Side-chain changes in a minibinder against a Pseudomonas DUF3630 protein

Our target was a DUF3630 domain-containing protein from Pseudomonas. The site lay across its beta strands and neighboring loops, a surface mixing aromatic, aliphatic and acidic side chains.

The target sequence: MTHPSSPPLREIYLSQTSDRELFNRLAGELAQGLGGTWTAQINGLDQRYWDLAVEGQTITLHLEHYLGIMLLVEDADPDWIASERFQAVVRRLQTD

The starting minibinder, 87 residues long: VSQEDIDAMAAYFQKLIDEIENPADRAQLEKQLRRTKHTLEKQLRELEESGGAEKPAKRLKLSFGEAFALMEGLVEAAKEKQARENQ

Predicted complex (target, then binder):
């Protein structure tokens, strides 16, 4: 459910657990599945924001201690997000 | 923590971000501020839906402090980068 005044931020949950070792494994699997380059790795005490640049898109792997681990897709092309390639990787991450 | 507190945090950091000369660095900081604000607002909504329950209130208070510290670190790093590049 979006807040009426919220910016258009898309979230794709990968896990409701916020384990840092799981985050690291998911980051590796994401990069392996899509390719690309980590262009930012921001680490706080309770939060992480790792930006992956791939095929002209940027997606963010986000850990928030109280919410879990998710992908943030604010700037990505909707057609790329809907692609079988991207969706197959996401499904694999969500089943691990 | 209230919506007014979150808005004040965002305004405070936006002023600091406006001092960053490099447009790409400003844009990245603004992106991070937007994401940070979104997360806090989500937790505020959860607190409101709980009727002000103790556990969500404590979570929001801790998250607000962490978010503030994270943004401070990022802005400081950007200012240090700028100082090096202006030498």

The binder faced the site with its second and third helices. Each round tested a variant of the running best, and mutations were kept only if it ranked higher. Every structure and binding outcome here came from computation, and none was measured.

1. R35K/R59K came out behind the starting design in the prediction. On helix 2, Arg35 had touched the target's Tyr49, formed a salt bridge with Asp51 and hydrogen-bonded to Thr60. On helix 3, Arg59 had rested against target Tyr66. The variant could not be placed reliably, so its contacts were unknown, and neither lysine could be blamed alone.

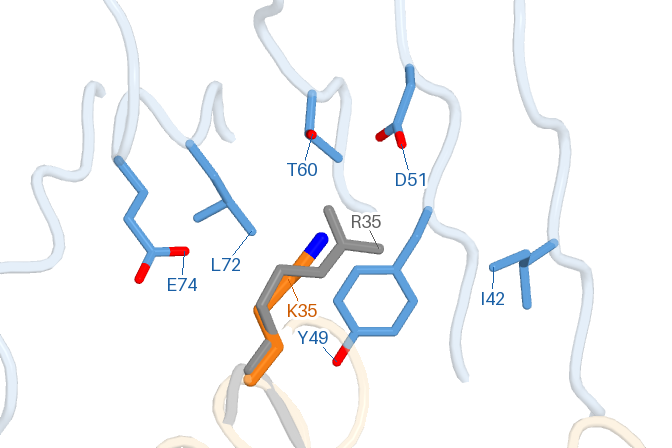
R35K, overlaid on the earlier design's pose near target Tyr49, Asp51 and Thr60, with the old side chain gray, the new one orange and target residues blue. These views use one predicted model apiece and draw its polar contacts as dashes; the description keeps to bonds found in a majority of the models.

2. L62R increased predicted affinity and was kept. Leu62, on helix 3, had only grazed the target's Tyr66. Arginine lay against that ring and formed a salt bridge with target Asp46, so its long stem and positive tip plausibly served both loop residues at once.

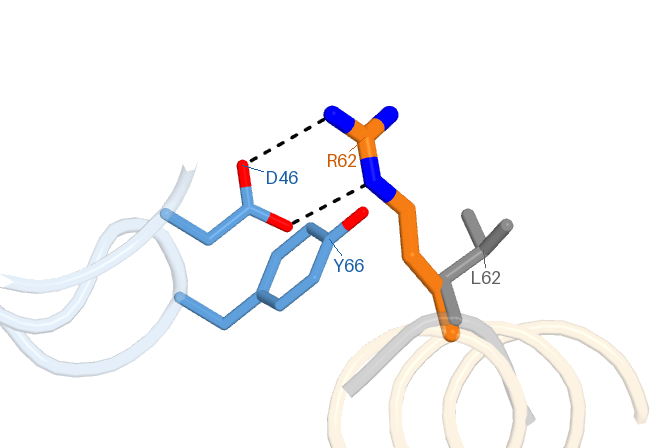
L62R beside the target's Asp46 and Tyr66.

3. R35L outperformed the running best in silico and was carried forward. Leucine gave up arginine's polar bonds to the target's Asp51 and Thr60, settling against Leu9, Tyr49 and Thr60. Nonpolar packing on these strands apparently counted for more than the salt bridge.

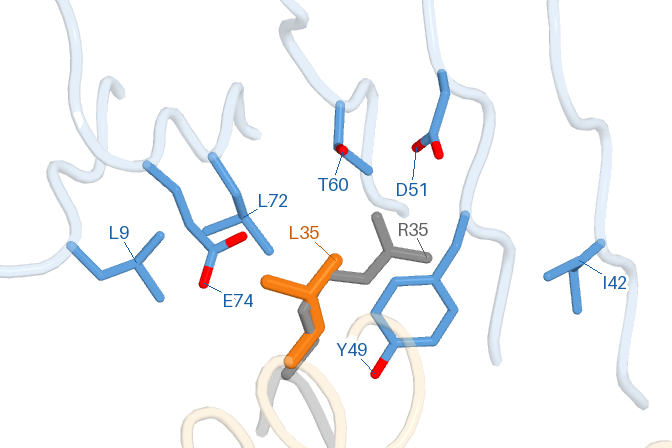
R35L among target residues including Leu9, Tyr49, Asp51 and Thr60.

4. R59W/A67Q left predicted affinity about unchanged and was set aside. On helix 3, tryptophan preserved the contact with target Tyr66. Gln67 pressed against target Gln47, which alanine had hardly reached, and hydrogen-bonded to Tyr49. However, binder Arg62 lost its packing with target Tyr66, and binder Ser63 its hydrogen bond to target Glu64, so gains and losses may have canceled.

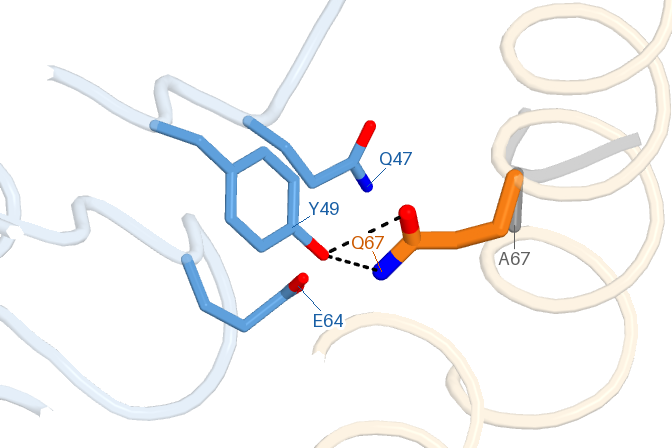
A67Q with the target's Gln47, Tyr49 and Glu64.

5. L35I was strongly disfavored by the calculation. Leucine had met the target's Leu9, Tyr49 and Thr60, whereas isoleucine met Tyr49 and Leu72. Binder Thr39 also lost a hydrogen bond to target His62. These isomers are similarly hydrophobic, which pointed to shape: isoleucine branches closer to the backbone.

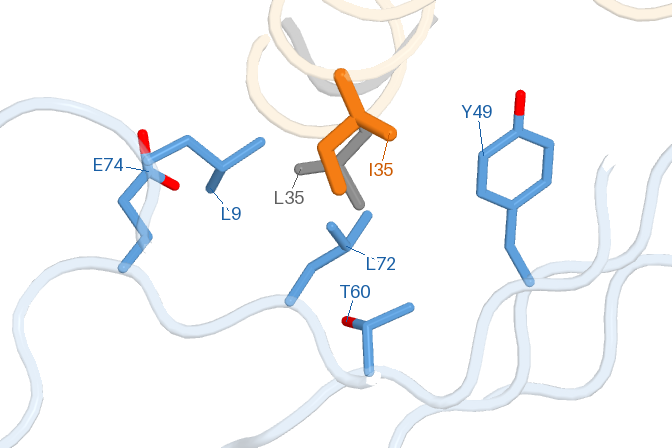
L35I with the target's Leu9, Tyr49, Thr60 and Leu72.

6. Q43E decreased predicted affinity. This helix 2 position still touched the target's Leu67, but now placed a negative charge near its Glu64. With shape almost unchanged, repulsion was the likely cost.

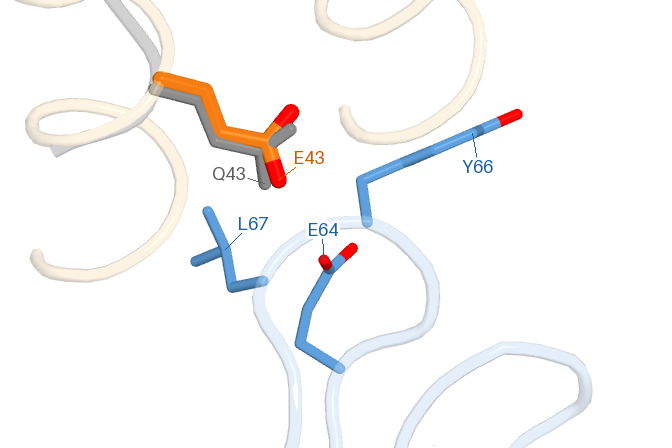
Q43E near the target's Glu64, Tyr66 and Leu67.

7. L70Q was expected to give a much weaker binder. From helix 3, leucine had covered the target's Ile42 and Tyr49, and glutamine retained only Ile42. Binder Arg62 gained a hydrogen bond to target Tyr66, while binder Thr39 lost its bond to target His62. A polar amide seemed poorly suited to the hydrophobic patch.

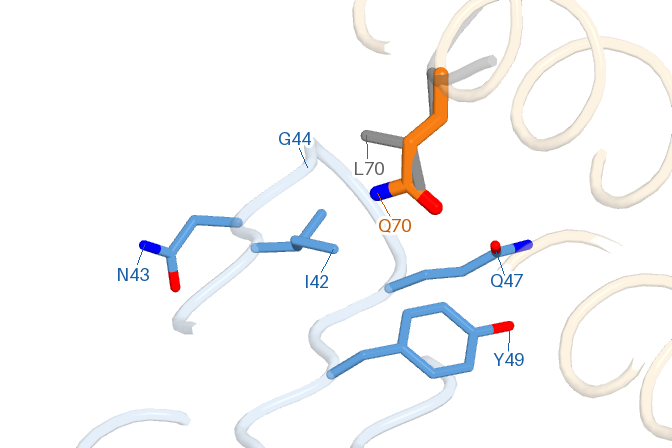
L70Q facing the target's Ile42, Gly44 and Tyr49.

8. Q28I/Q32S came out far behind in the prediction. On helix 2, Gln28 had just skimmed the target's Ala40, Ile42 and Asp51, while Gln32 had lain across target Ile42 and Tyr49. Shortening residue 32 may have removed useful packing, but the variant had no dependable binding geometry, and neither mutation was tested alone.

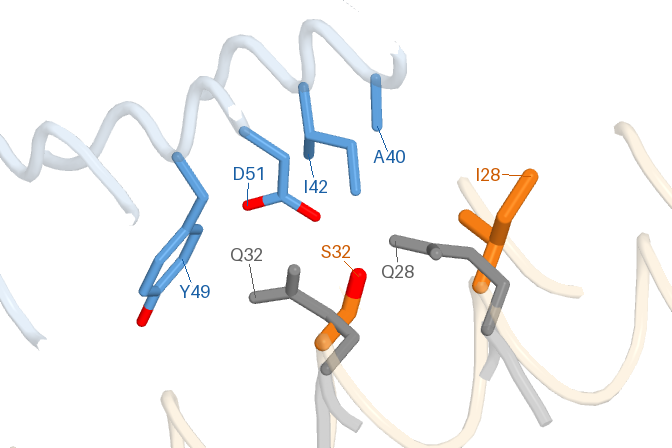
Q28I/Q32S with the target's Ala40, Ile42, Tyr49 and Asp51.

9. E46I was favored by the calculation and joined the running best. Both glutamate and isoleucine at this helix 2 position merely brushed the target's Leu67, so the contacts did not explain the gain.

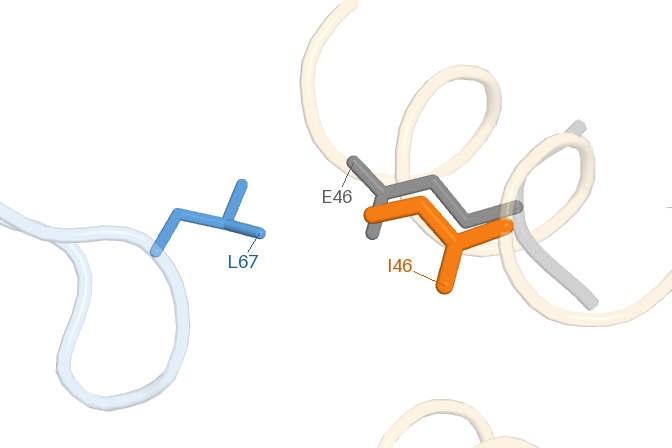
E46I next to the target's Leu67.

10. K42N underperformed in silico. Lys42, on helix 2, had stretched along the target's Glu11, Tyr13 and Leu67, making a salt bridge to Glu11 and a hydrogen bond to Tyr13. Asparagine managed only a hydrogen bond to Glu11. Binder His38 gained packing against that glutamate, but this apparently could not replace lysine's reach and charge.

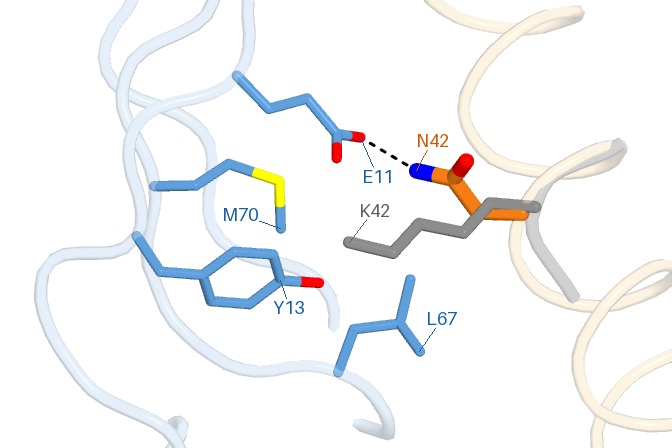
K42N with the target's Glu11, Tyr13 and Leu67.

11. L74Y came out about level in the prediction, so leucine stayed. Either side chain reached from helix 3 to the target's Ile42. Binder Thr39, Ser63 and Glu66 gained contacts with target His62, Gln47 and Gly44, respectively, perhaps offset by binder Leu70 parting from target Tyr49.

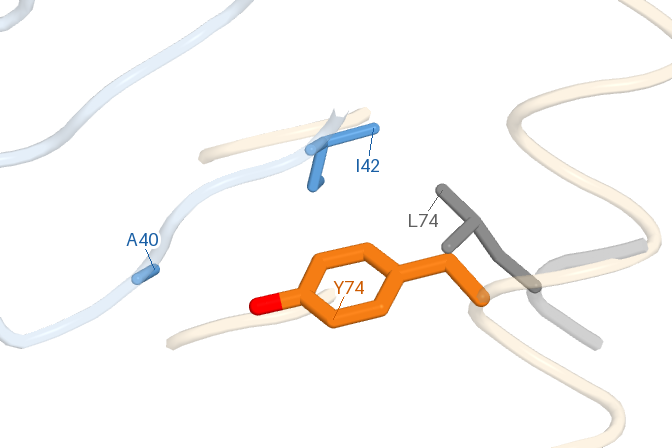
L74Y beside the target's Ala40 and Ile42.

12. With K42Y, predicted affinity decreased. Tyrosine leaned on the target's Leu67 and Met70 but gave up lysine's bonds to Glu11 and Tyr13, and new contacts from binder His38 and Thr39 did not make up the difference. Together with the asparagine variant, this suggested that a positive charge near target Glu11 mattered more than bulk.

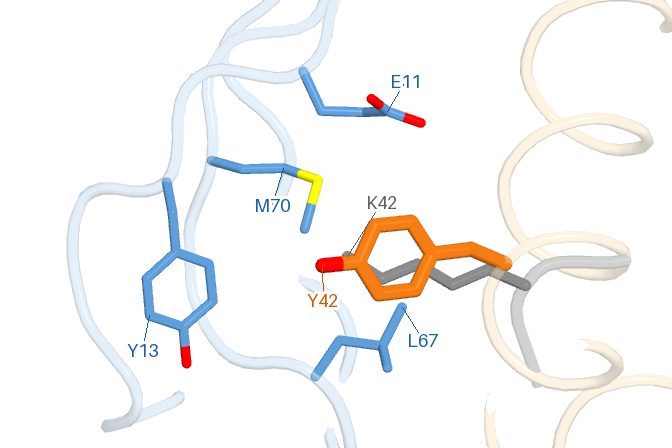
K42Y with the target's Glu11, Tyr13, Leu67 and Met70.

13. E66S/A67S came out ahead in the prediction, and both mutations were kept. Glu66, on helix 3, had touched the target's Leu45 while holding a negative charge near its Asp46. Ser66 nestled against both and hydrogen-bonded to Asp46 and Gln47. Binder Ser67 also bonded to target Gln47, where alanine had made little contact. Relieved repulsion and new hydrogen bonds probably helped, though neither serine could be credited separately.

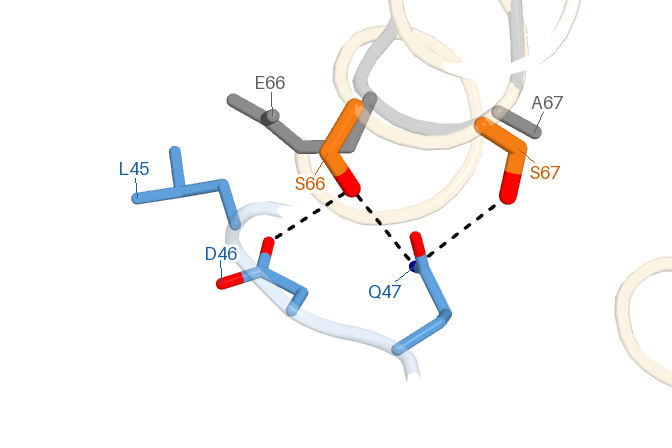
E66S/A67S alongside the target's Leu45, Asp46 and Gln47.

14. R59V sharply decreased predicted affinity. Valine still touched target Tyr66, as arginine had. Elsewhere, binder Thr39 gained contact with target Glu64, and binder Leu70 lost contact with target Gly44. These shifts hardly explained so large a drop. Since the tryptophan variant had held level, albeit with a second mutation, a small, beta-branched residue may have been the problem.

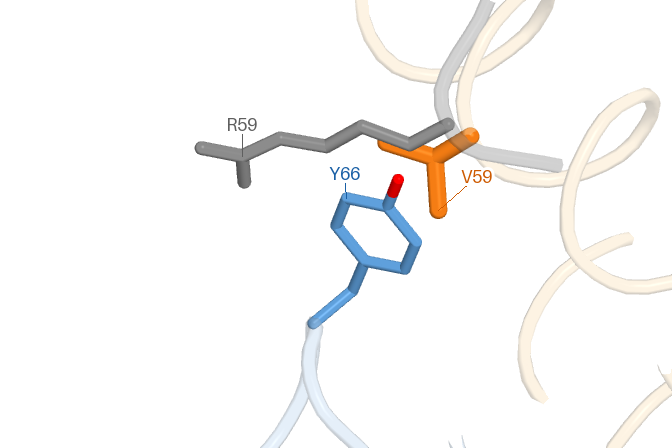
R59V next to the target's Tyr66.

15. T39H performed about the same as the running best in silico and was not adopted. Threonine, on helix 2, had sat at the fringe of the target's Tyr49, His62, Glu64 and Leu67. Histidine reached Gln47 and Glu64 and hydrogen-bonded to Tyr49, but binder Leu35 lost contact with target Glu74, possibly an even trade.

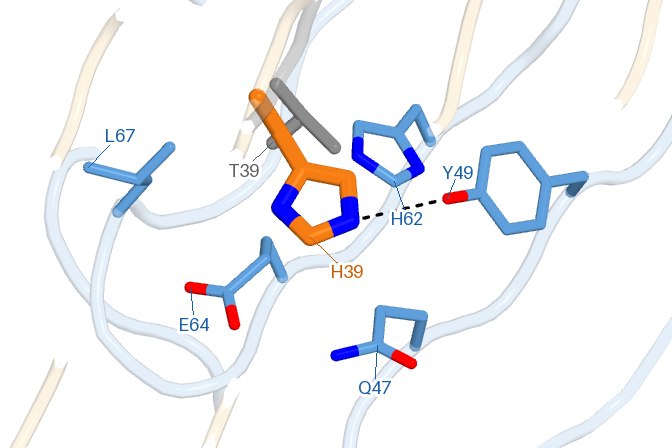
T39H among the target's Gln47, Tyr49, His62 and Glu64.

16. L35I, now tried on the updated running best, again underperformed by a wide margin in silico. Here leucine had contacted the target's Tyr49, Thr60, Leu72 and Glu74, and isoleucine kept only Tyr49 and Leu72. Although binder Thr39 gained contact with target Glu64, the repeat supported the inference that this site preferred leucine's shape.

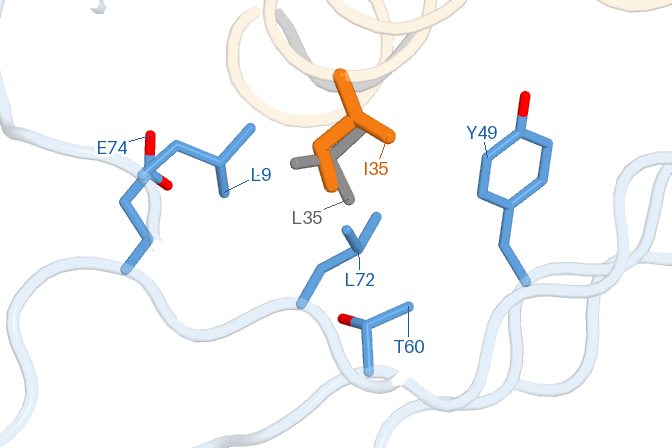
L35I with the target's Tyr49, Thr60, Leu72 and Glu74.

17. L70Y/L74F was heavily disfavored by the calculation. Leu70 had spanned the target's Ile42, Gly44 and Tyr49, whereas tyrosine met Gln47 and Tyr49 and hydrogen-bonded to the latter. Phe74 kept leucine's contact with target Ile42. Binder Leu35 and Ser66 lost packing against target Glu74 and Asp46, respectively. A ring at 74 had been tolerated earlier, which cast suspicion on Tyr70 without isolating it.

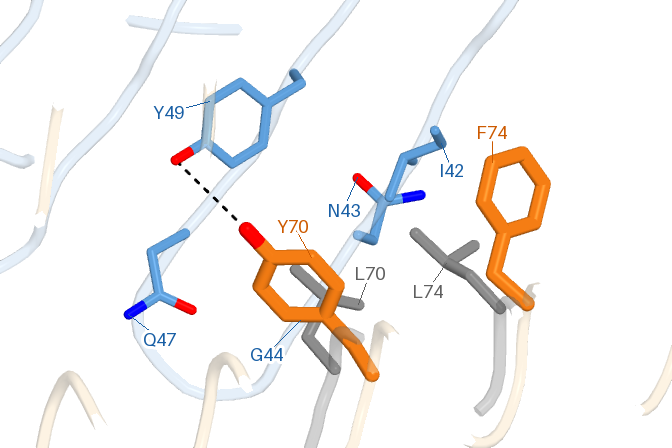
L70Y/L74F facing the target's Ile42, Gly44, Gln47 and Tyr49.

The overall best was the design from round 13. It carried R35L/E46I/L62R/E66S/A67S, had a confidently modelled interface, and was expected to be a much stronger binder than the start.

Its sequence: VSQEDIDAMAAYFQKLIDEIENPADRAQLEKQLRLTKHTLEKQLRILEESGGAEKPAKRLKRSFGSSFALMEGLVEAAKEKQARENQ

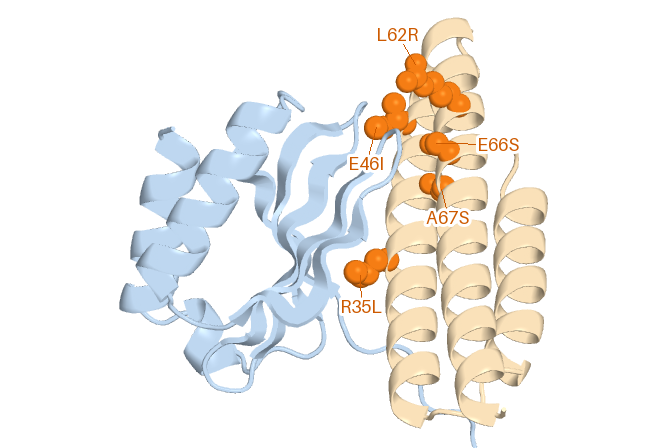
The final complex, with the target pale blue, the binder pale orange and side chains that differ from the start as orange spheres.

So what did this target want from a binder? Over the strands, the predictions favored hydrophobic side chains of a particular shape: leucine at binder position 35, against target Tyr49, Thr60 and Leu72, and leucine at 70, across target Ile42 and Tyr49. Position 74 accepted leucine or tyrosine, and isoleucine was preferred to glutamate at 46 for reasons that remained unclear.

Around that center, they favored partners for the target's acids: Lys42 for target Glu11, Arg62 for target Asp46, and neutral Gln43 beside target Glu64. They also favored a large residue such as arginine at 59 against target Tyr66, the serine pair at 66 and 67 beside target Asp46 and Gln47, and retaining the glutamine pair at 28 and 32.

The calculations argued against acidic side chains near the target's acids, beta-branched residues at 35 or 59, loss of the positive charge at 42, glutamine at 70, and aromatic rings at 70 and 74 together.